# Nanobody variants against a bacterial four-helix bundle

The surface covered by the nanobody lay along two helices of a bacterial four-helix bundle protein and the loops adjoining them. Nothing was measured: every structure was computed, and every binding outcome was inferred from those structures.

Target sequence: MLKSYKDLEVYKISYKTALSLHQMTLEFPKHEQYELGSQMRRAATSIPLNIVEGFGRRSSSTDFKNFLRIALGSCNEVMVLLEMIKDLGYLENKVFQELNETYDHLARQIYRLLESWK

Starting nanobody: EVQLVESGGGLVQAGGSLRLSCAASGFNDAYIIFGWYRQAPGKQRVVVASISTDGSTDYPDSVKGRFTISRDNAKNTVYLQMNSLKPEDTAVYYCAKNPFTKGAEPHWGQGTQVTVSS

Folding the sequences together gives this model.
Amino acid sequence: MLKSYKDLEVYKISYKTALSLHQMTLEFPKHEQYELGSQMRRAATSIPLNIVEGFGRRSSSTDFKNFLRIALGSCNEVMVLLEMIKDLGYLENKVFQELNETYDHLARQIYRLLESWK
Amino acid sequence: EVQLVESGGGLVQAGGSLRLSCAASGFNDAYIIFGWYRQAPGKQRVVVASISTDGSTDYPDSVKGRFTISRDNAKNTVYLQMNSLKPEDTAVYYCAKNPFTKGAEPHWGQGTQVTVSS
Repeated sequence: MLKSYKDLEVYKISYKTALSLHQMTLEFPKHEQYELGSQMRRAATSIPLNIVEGFGRRSSSTDFKNFLRIALGSCNEVMVLLEMIKDLGYLENKVFQELNETYDHLARQIYRLLESWK
Repeated sequence: EVQLVESGGGLVQAGGSLRLSCAASGFNDAYIIFGWYRQAPGKQRVVVASISTDGSTDYPDSVKGRFTISRDNAKNTVYLQMNSLKPEDTAVYYCAKNPFTKGAEPHWGQGTQVTVSS
């Protein structure tokens, strides 16, 4: 039984991974910390925040689903940014693969929650 | 502050076993790759085991089948089980938290000596 948004697996994953992306962006060259790094932090943070907003409005199935769609879009944004920093040469291939798989899995879980909510 | 403290080193006869432990703290533990490295006198530090967030492991051929890396996330501890030890395994063994990005340095422990006598 869900008593809080903190019981949602998608919240837990998205929160911890946002913190990891924050730590990762601190390793970027200084200019990128404020360019691509800033964009990554914004996109990654948007995921748990939209899940929480939607959960707070979950008495309306439509409202909850709309916020989950926004969170899903932010997952896709993070995955594009991860590919960019990999192609720019900042990211080890193993690290990219793990982070990309994490966000792909998170997106699938959000989609399943979206499709099953009623 | 990141802290890695190795223990479990010592003197062991060829064919014997040792289990190294690495207590880790001072970081967000999501999406962290740990490694065990070793450095013999006069040689460069080389990786002997790595473990990714998803639990996947990697070993060089020189230790594959004899060494096993594992992690206990509840205790924030990484282990290296070393079996069938050989004199050429004699080295200082280091636990490391690998960086996210190319060019950044791992966070290193202080090292623990392993000596394998014939």

Numbering ran sequentially along each chain, with no antibody scheme. Each mutant was built on the working design, the best nanobody at that point.

## The CDR3 loop

Against the starting design, Lys102Gly was predicted to lose on binding. Neither version could be placed reliably on the target, so no contact explained the loss. Lys102 stayed.

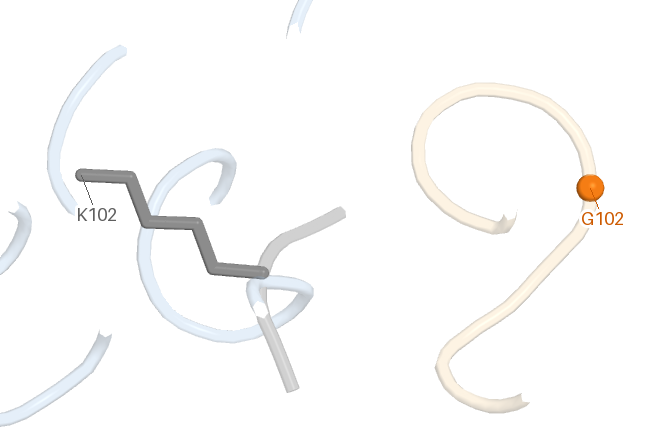
Lys102Gly, with the old binder overlaid on the new pose, old side chain gray, new residue orange and no target residue (otherwise blue) close enough to draw. The close-ups each come from a single predicted structure, whose polar contacts are dashed; some don't hold up in repeat predictions, and the text doesn't count them.

When Pro99Asn, Phe100Tyr and Thr101Lys were introduced, predicted binding declined. The more polar loop still had no dependable position on the target, leaving the cause open, and the set was dropped.

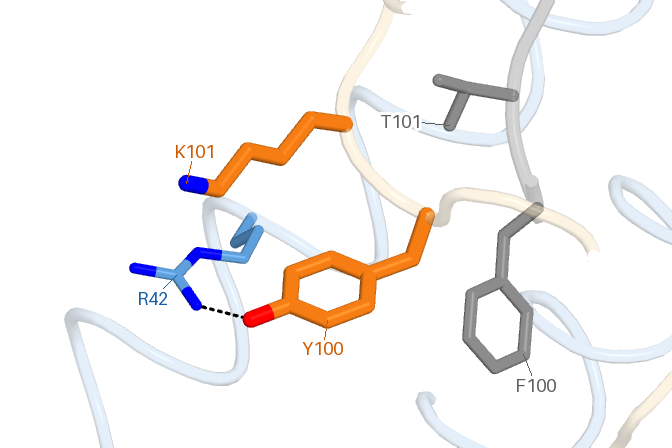
Phe100Tyr and Thr101Lys near target Arg42, with the old binder overlaid on the new pose.

## CDR2 and its neighboring loops

Once Ser52Tyr was in the sequence, predicted affinity was far higher. The nanobody now took a defined position, with Tyr52 resting against target Lys94 and Glu98. A broad ring can cover the aliphatic stems of these charged residues, which serine was probably too short to do. This became the working design.

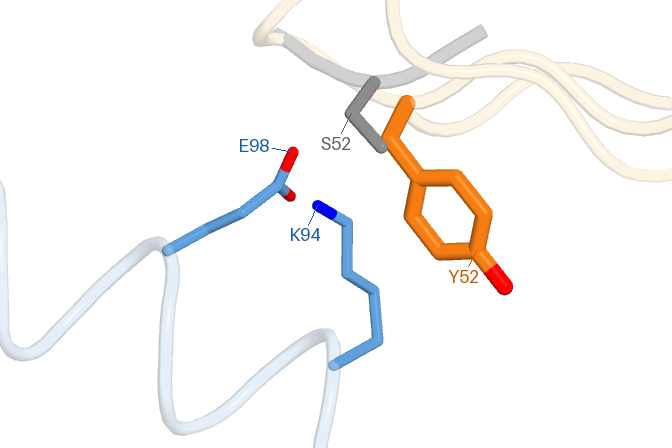
Ser52Tyr beside target Lys94 and Glu98.

The modeled grip of the Ala30Asn, Asp54Asn and Thr101Ile mutant neither tightened nor loosened appreciably. Ile101 gave up threonine's side-chain hydrogen bond to target Glu27 but reached target Met24 and Tyr90. Asn54 removed both a repulsion from target Glu98 and a salt bridge to target Lys94, while Asn30 lost alanine's backbone bonds to target Lys16 and Ser20. Gains and losses may have canceled, and the set was not kept.

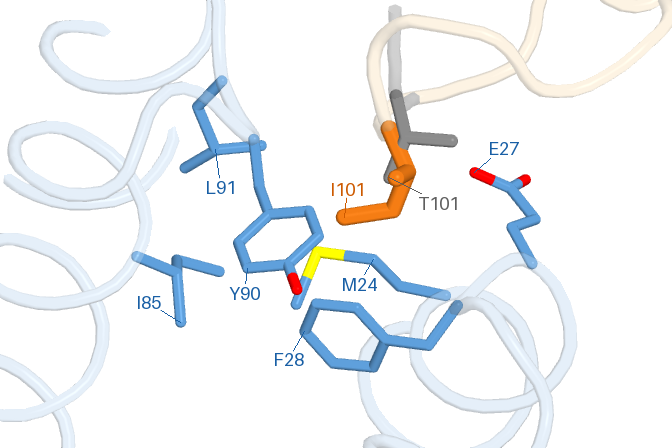
Thr101Ile among target Met24, Glu27, Phe28 and Tyr90.

Modeling suggested that, upon Asp29Val, Phe100Trp and Thr101His, the binder lost much of its affinity. Its placement became uncertain again. Phe100 had lain against target Ser20, Met24 and Glu27, and Thr101 against target Glu27 and Phe28, so larger rings may have crowded this patch. All three were discarded.

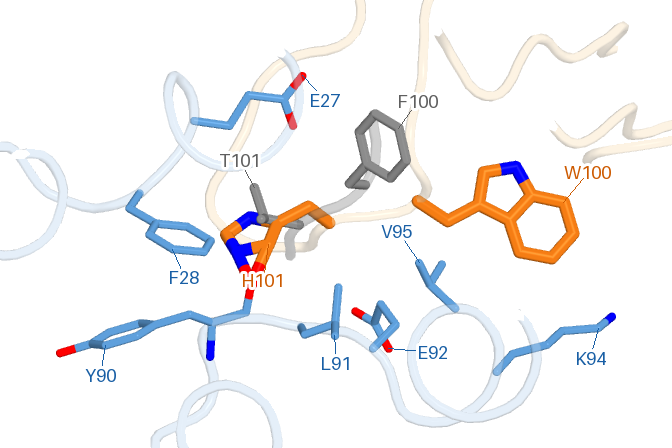
Phe100Trp and Thr101His near target Glu27, Phe28, Tyr90 and Val95.

## CDR1 and CDR2 along the helices

Against the working design, Ala30Asn, Ile32His and Pro106Ile together won on predicted binding. Asn30 hydrogen-bonded to target Lys16 in place of alanine's backbone bonds, and His32 met target Gln23, whereas isoleucine had held no lasting contact. The binder's Tyr31 also moved from target Leu99 onto Lys16 and Leu19. Position 106 had no steady partner in either form. A better-seated CDR1 was a plausible cause, and all three were carried forward.

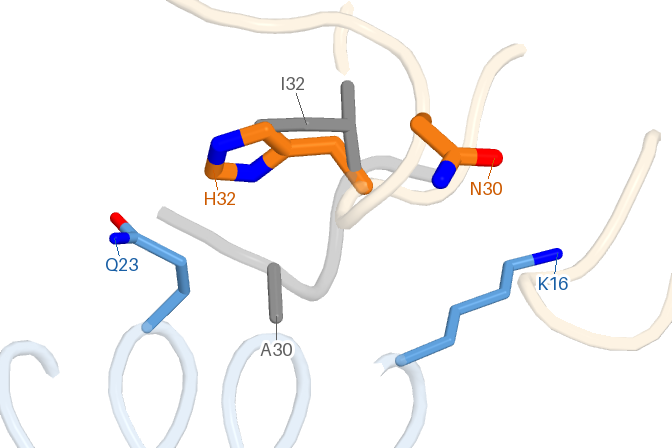
Ala30Asn and Ile32His with target Lys16 and Gln23, the old binder overlaid on the new pose.

When Tyr52Phe was introduced, computed binding held roughly steady. The ring stayed on target Glu98 and exchanged target Lys94 for Val95 and Leu99, suggesting that the ring mattered more than its hydroxyl. Tyr52 was retained.

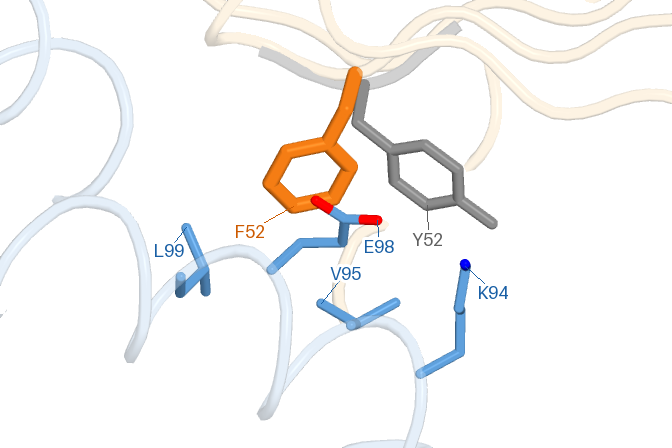
Tyr52Phe with target Lys94, Val95, Glu98 and Leu99.

With Asp29Val alone in the sequence, expected affinity was higher. Neither residue touched the target consistently in this background, and the binder's Tyr31 lost a backbone bond to target Ser20, so the contacts did not explain the gain. Val29 joined the working design, showing that a substitution from a losing set could still help by itself in a later design.

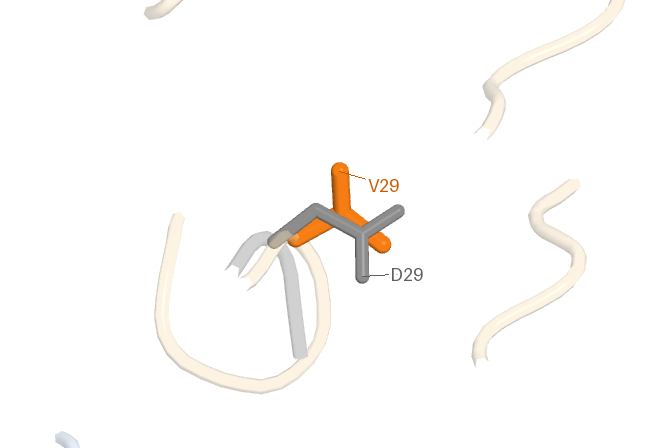
Asp29Val, with no target residue close enough to draw.

## The surface between the helices

The predicted grip of the Phe100His mutant loosened. Phenylalanine had spanned target Ser20, Gln23, Met24, Glu27 and Val95. Histidine added a hydrogen bond to target Glu27 but packed only against Met24 and Val95. The polar bond apparently could not repay the lost coverage, and Phe100 stayed.

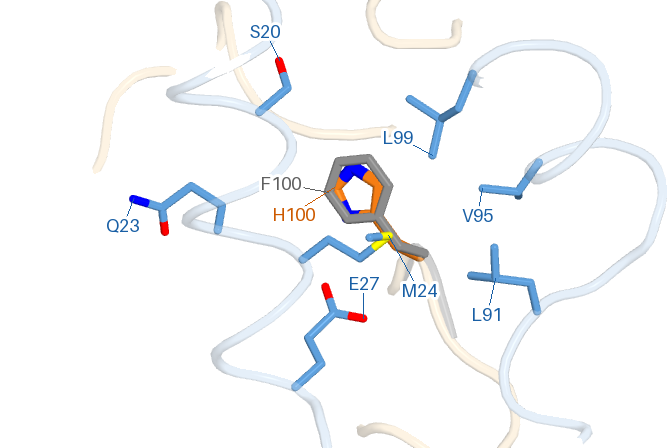
Phe100His among target Ser20, Gln23, Met24, Glu27 and Val95.

Modeling suggested that the binder gained affinity upon Thr53Tyr, Asp54Asn and Thr101Ile. Tyr53 kept threonine's contacts with target Lys16 and Ser20 and stretched across target Glu98, Leu99 and Thr102, hydrogen-bonding to the backbone of the first two and to Thr102. Asn54 replaced a like-charge approach to target Glu98 with a side-chain hydrogen bond, and Ile101 again reached target Met24 and Tyr90. All three were kept, although none was tested alone.

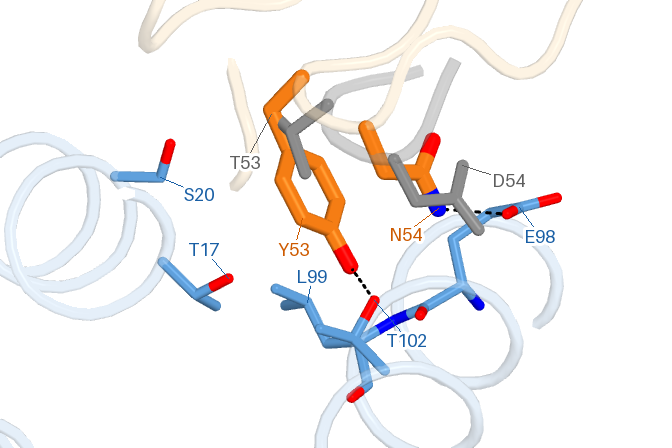
Thr53Tyr and Asp54Asn with target Ser20, Glu98, Leu99 and Thr102.

Against this working design, Tyr31Ile was expected to lose on binding. Isoleucine still touched target Leu19 and Ser20 but no longer Lys16, and the binder's Tyr53 lost bonds to target Lys16 and Glu98. The ring at 31 probably covered the lysine stem and helped seat CDR2, and it was retained.

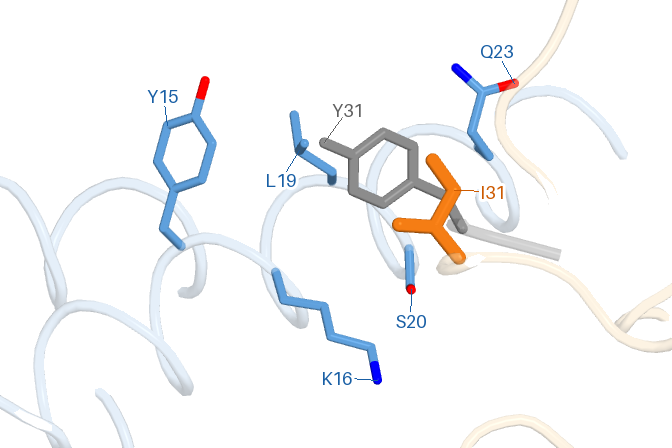
Tyr31Ile beside target Lys16, Leu19 and Ser20.

## CDR3 and the target's loops

When Pro99Lys, Phe100Asn and Ile101His were introduced, predicted binding declined sharply. Asn100 made polar bonds to target Glu27 and Glu92 but left Val95 and Leu99, and His101 lost target Met24. Position 99 only grazed the target either way. Lost hydrophobic contact was the likeliest cause, and the set was rejected.

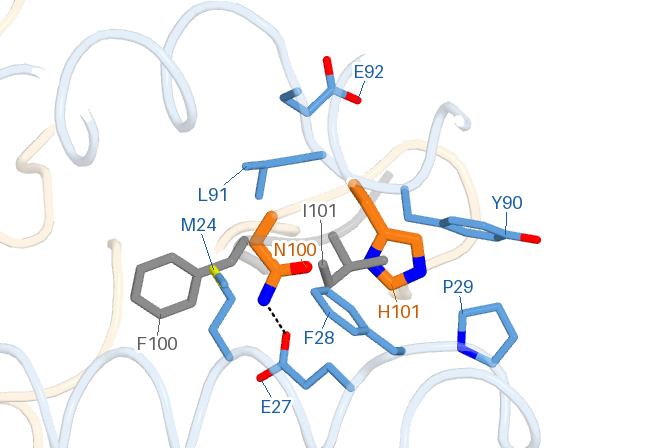
Phe100Asn and Ile101His with target Met24, Glu27, Phe28, Tyr90 and Glu92.

Once Ala104Tyr was in place, computed affinity was essentially unchanged. Both side chains leaned on target Glu27, and the added ring found no further partner. Ala104 stayed.

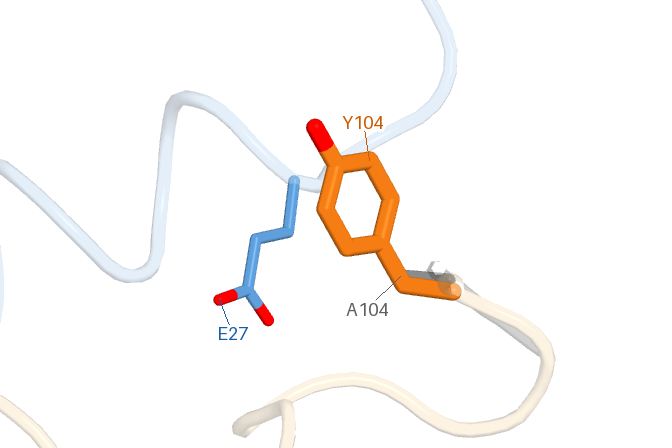
Ala104Tyr beside target Glu27.

The modeled grip of the Tyr52Lys, Ile101Trp and Ala104Tyr mutant loosened greatly, and no reliable complex emerged. Lys52 would have put a positive charge near target Lys94, while Trp101 may have overfilled the space by target Phe28 and Tyr90. Since Tyr104 had been tolerated alone, suspicion fell on the other two. None was kept.

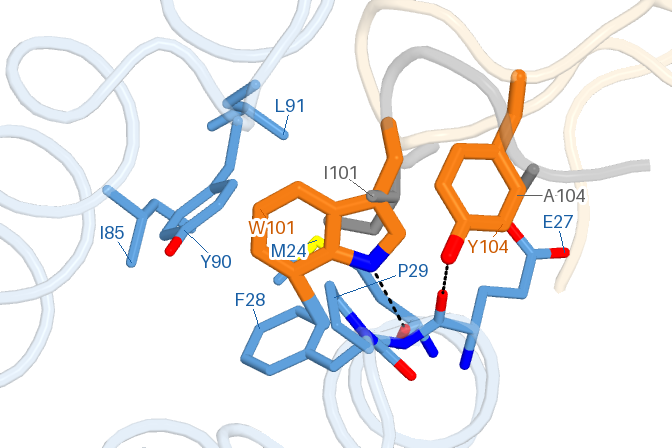
Ile101Trp and Ala104Tyr near target Met24, Glu27, Phe28 and Tyr90.

Modeling indicated a large loss of affinity upon Asn30Thr, Phe100Asn and Ile101Met. Thr30 lost the hydrogen bond to target Lys16, and Asn100 again gained polar bonds while leaving target Leu99. Met101 kept isoleucine's partners and added target Leu91. Removal of the ring at 100 was a likely contributor, though not isolated here, and the working design stood.

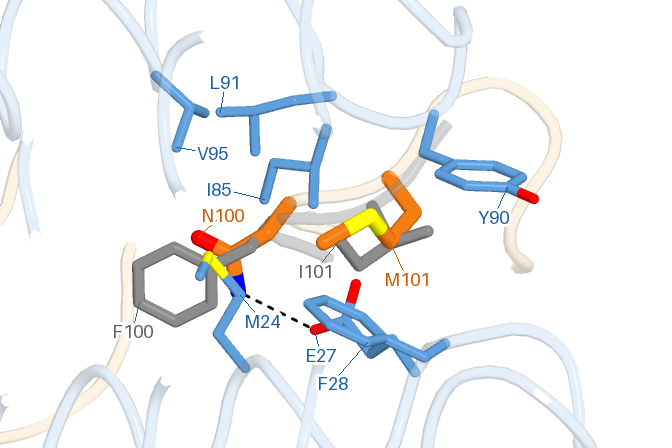
Phe100Asn and Ile101Met among target Met24, Glu27, Tyr90, Leu91 and Val95.

## Around target Glu98 and across the site

Against the working design, Ser56Val was predicted to tie on binding. A hydrogen bond to target Glu98 became a packing contact with the same residue, while a few contacts elsewhere lapsed. The exchange seemed about even, and Ser56 stayed.

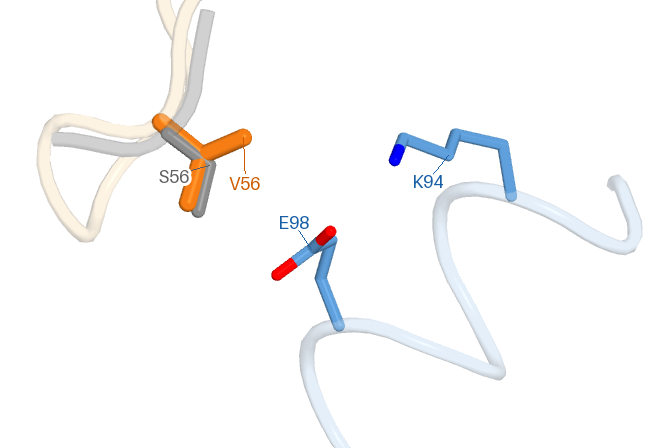
Ser56Val with target Lys94 and Glu98.

When His32Asn, Tyr52Phe and Tyr53Ile were introduced, computed binding declined. Asn32 only brushed target Gln23, and Ile53 lacked tyrosine's packing across target Glu98, Leu99 and Thr102. Phe52 kept the same partners and had been neutral alone, which pointed to position 32, 53 or both. The set was dropped.

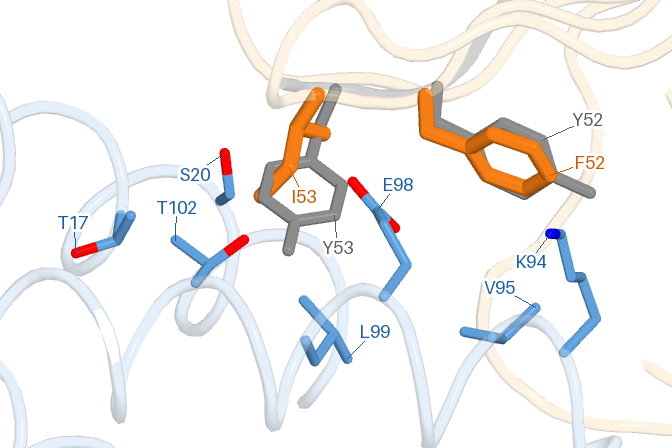
Tyr53Ile and Tyr52Phe with target Ser20, Lys94, Glu98, Leu99 and Thr102.

With Asn54Ile, Ile101Leu and Lys102Ile in the sequence, predicted affinity was lower. Ile54 could not make asparagine's side-chain bond to target Glu98. Leu101 added target Leu91 to the existing contacts, and Ile102 preserved lysine's backbone bond to target Tyr90 and its packing on Tyr90, Leu91 and Glu92. Replacing polar groups with hydrocarbon beside these glutamates may have been costly. None was adopted.

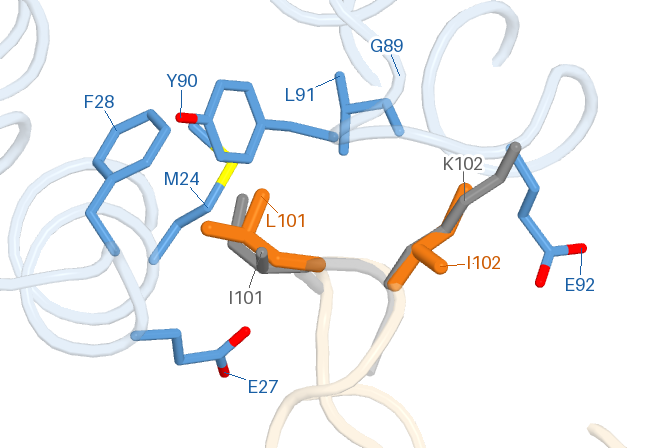
Ile101Leu and Lys102Ile with target Met24, Phe28, Tyr90, Leu91 and Glu92.

The expected grip of the His32Phe, Tyr53Thr and Ile106Arg mutant stayed about the same. Phe32 lay against target Gln23 as histidine had, and position 106 still had no steady partner. Thr53 bonded to target Lys16 and Glu98 but lost tyrosine's broad packing. Either that packing was dispensable or the other substitutions compensated. The working design was left unchanged.

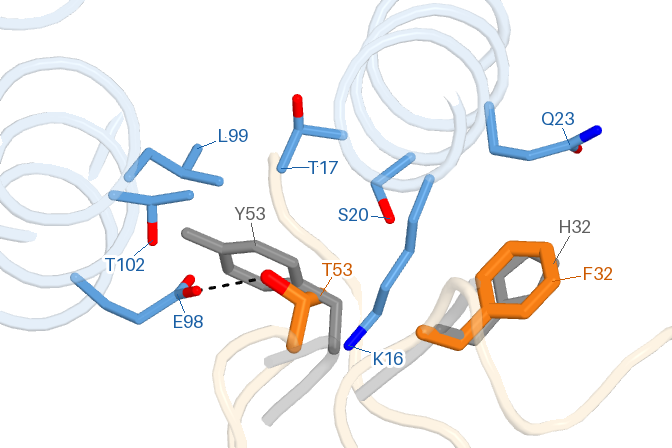
Tyr53Thr and His32Phe with target Lys16, Ser20, Gln23 and Glu98.

## The whole interface

The best design carried Asp29Val, Ala30Asn, Ile32His, Ser52Tyr, Thr53Tyr, Asp54Asn, Thr101Ile and Pro106Ile. It was predicted to bind far better than the start, through a confidently modeled interface.

Final sequence: EVQLVESGGGLVQAGGSLRLSCAASGFNVNYHIFGWYRQAPGKQRVVVASIYYNGSTDYPDSVKGRFTISRDNAKNTVYLQMNSLKPEDTAVYYCAKNPFIKGAEIHWGQGTQVTVSS

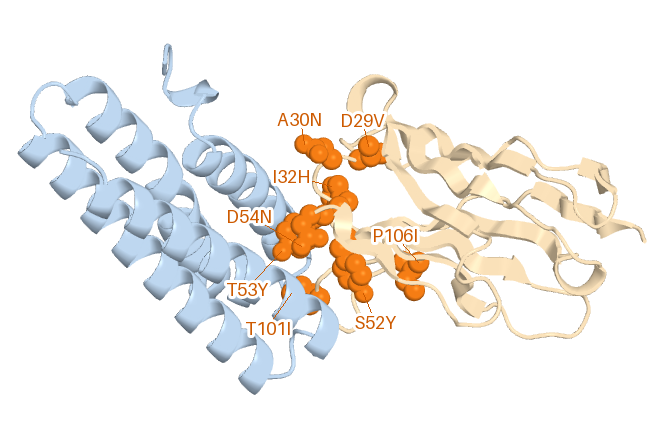
The final complex, with the target pale blue, the binder pale orange and side chains that differ from the start as orange spheres.

The predictions most clearly favored aromatic side chains at three binder positions: tyrosine or phenylalanine at 52 against target Glu98, phenylalanine at 100 across target Met24 and Val95, and tyrosine at 31 along target Lys16 and Leu19. Single substitutions also favored lysine over glycine at 102, which finally lay along the target's Tyr90 loop, and valine over aspartate at 29, for no evident structural reason.

Combined substitutions gave softer support for a medium-sized hydrophobic residue at binder position 101, facing target Met24, Phe28 and Tyr90, and for uncharged hydrogen-bonding residues at 53 and 54 near target Glu98. They likewise supported the binder's Asn30 beside target Lys16 and a ring at 32 against target Gln23. Binder positions 56 and 104 tolerated the alternatives tried.

The changes to avoid, by these predictions, were polar replacements for the binder's Phe100, even when they added hydrogen bonds, and loss of the rings at 31 or 52. Histidine or tryptophan at 101 was also suspect, since each appeared only in combinations predicted to bind far worse.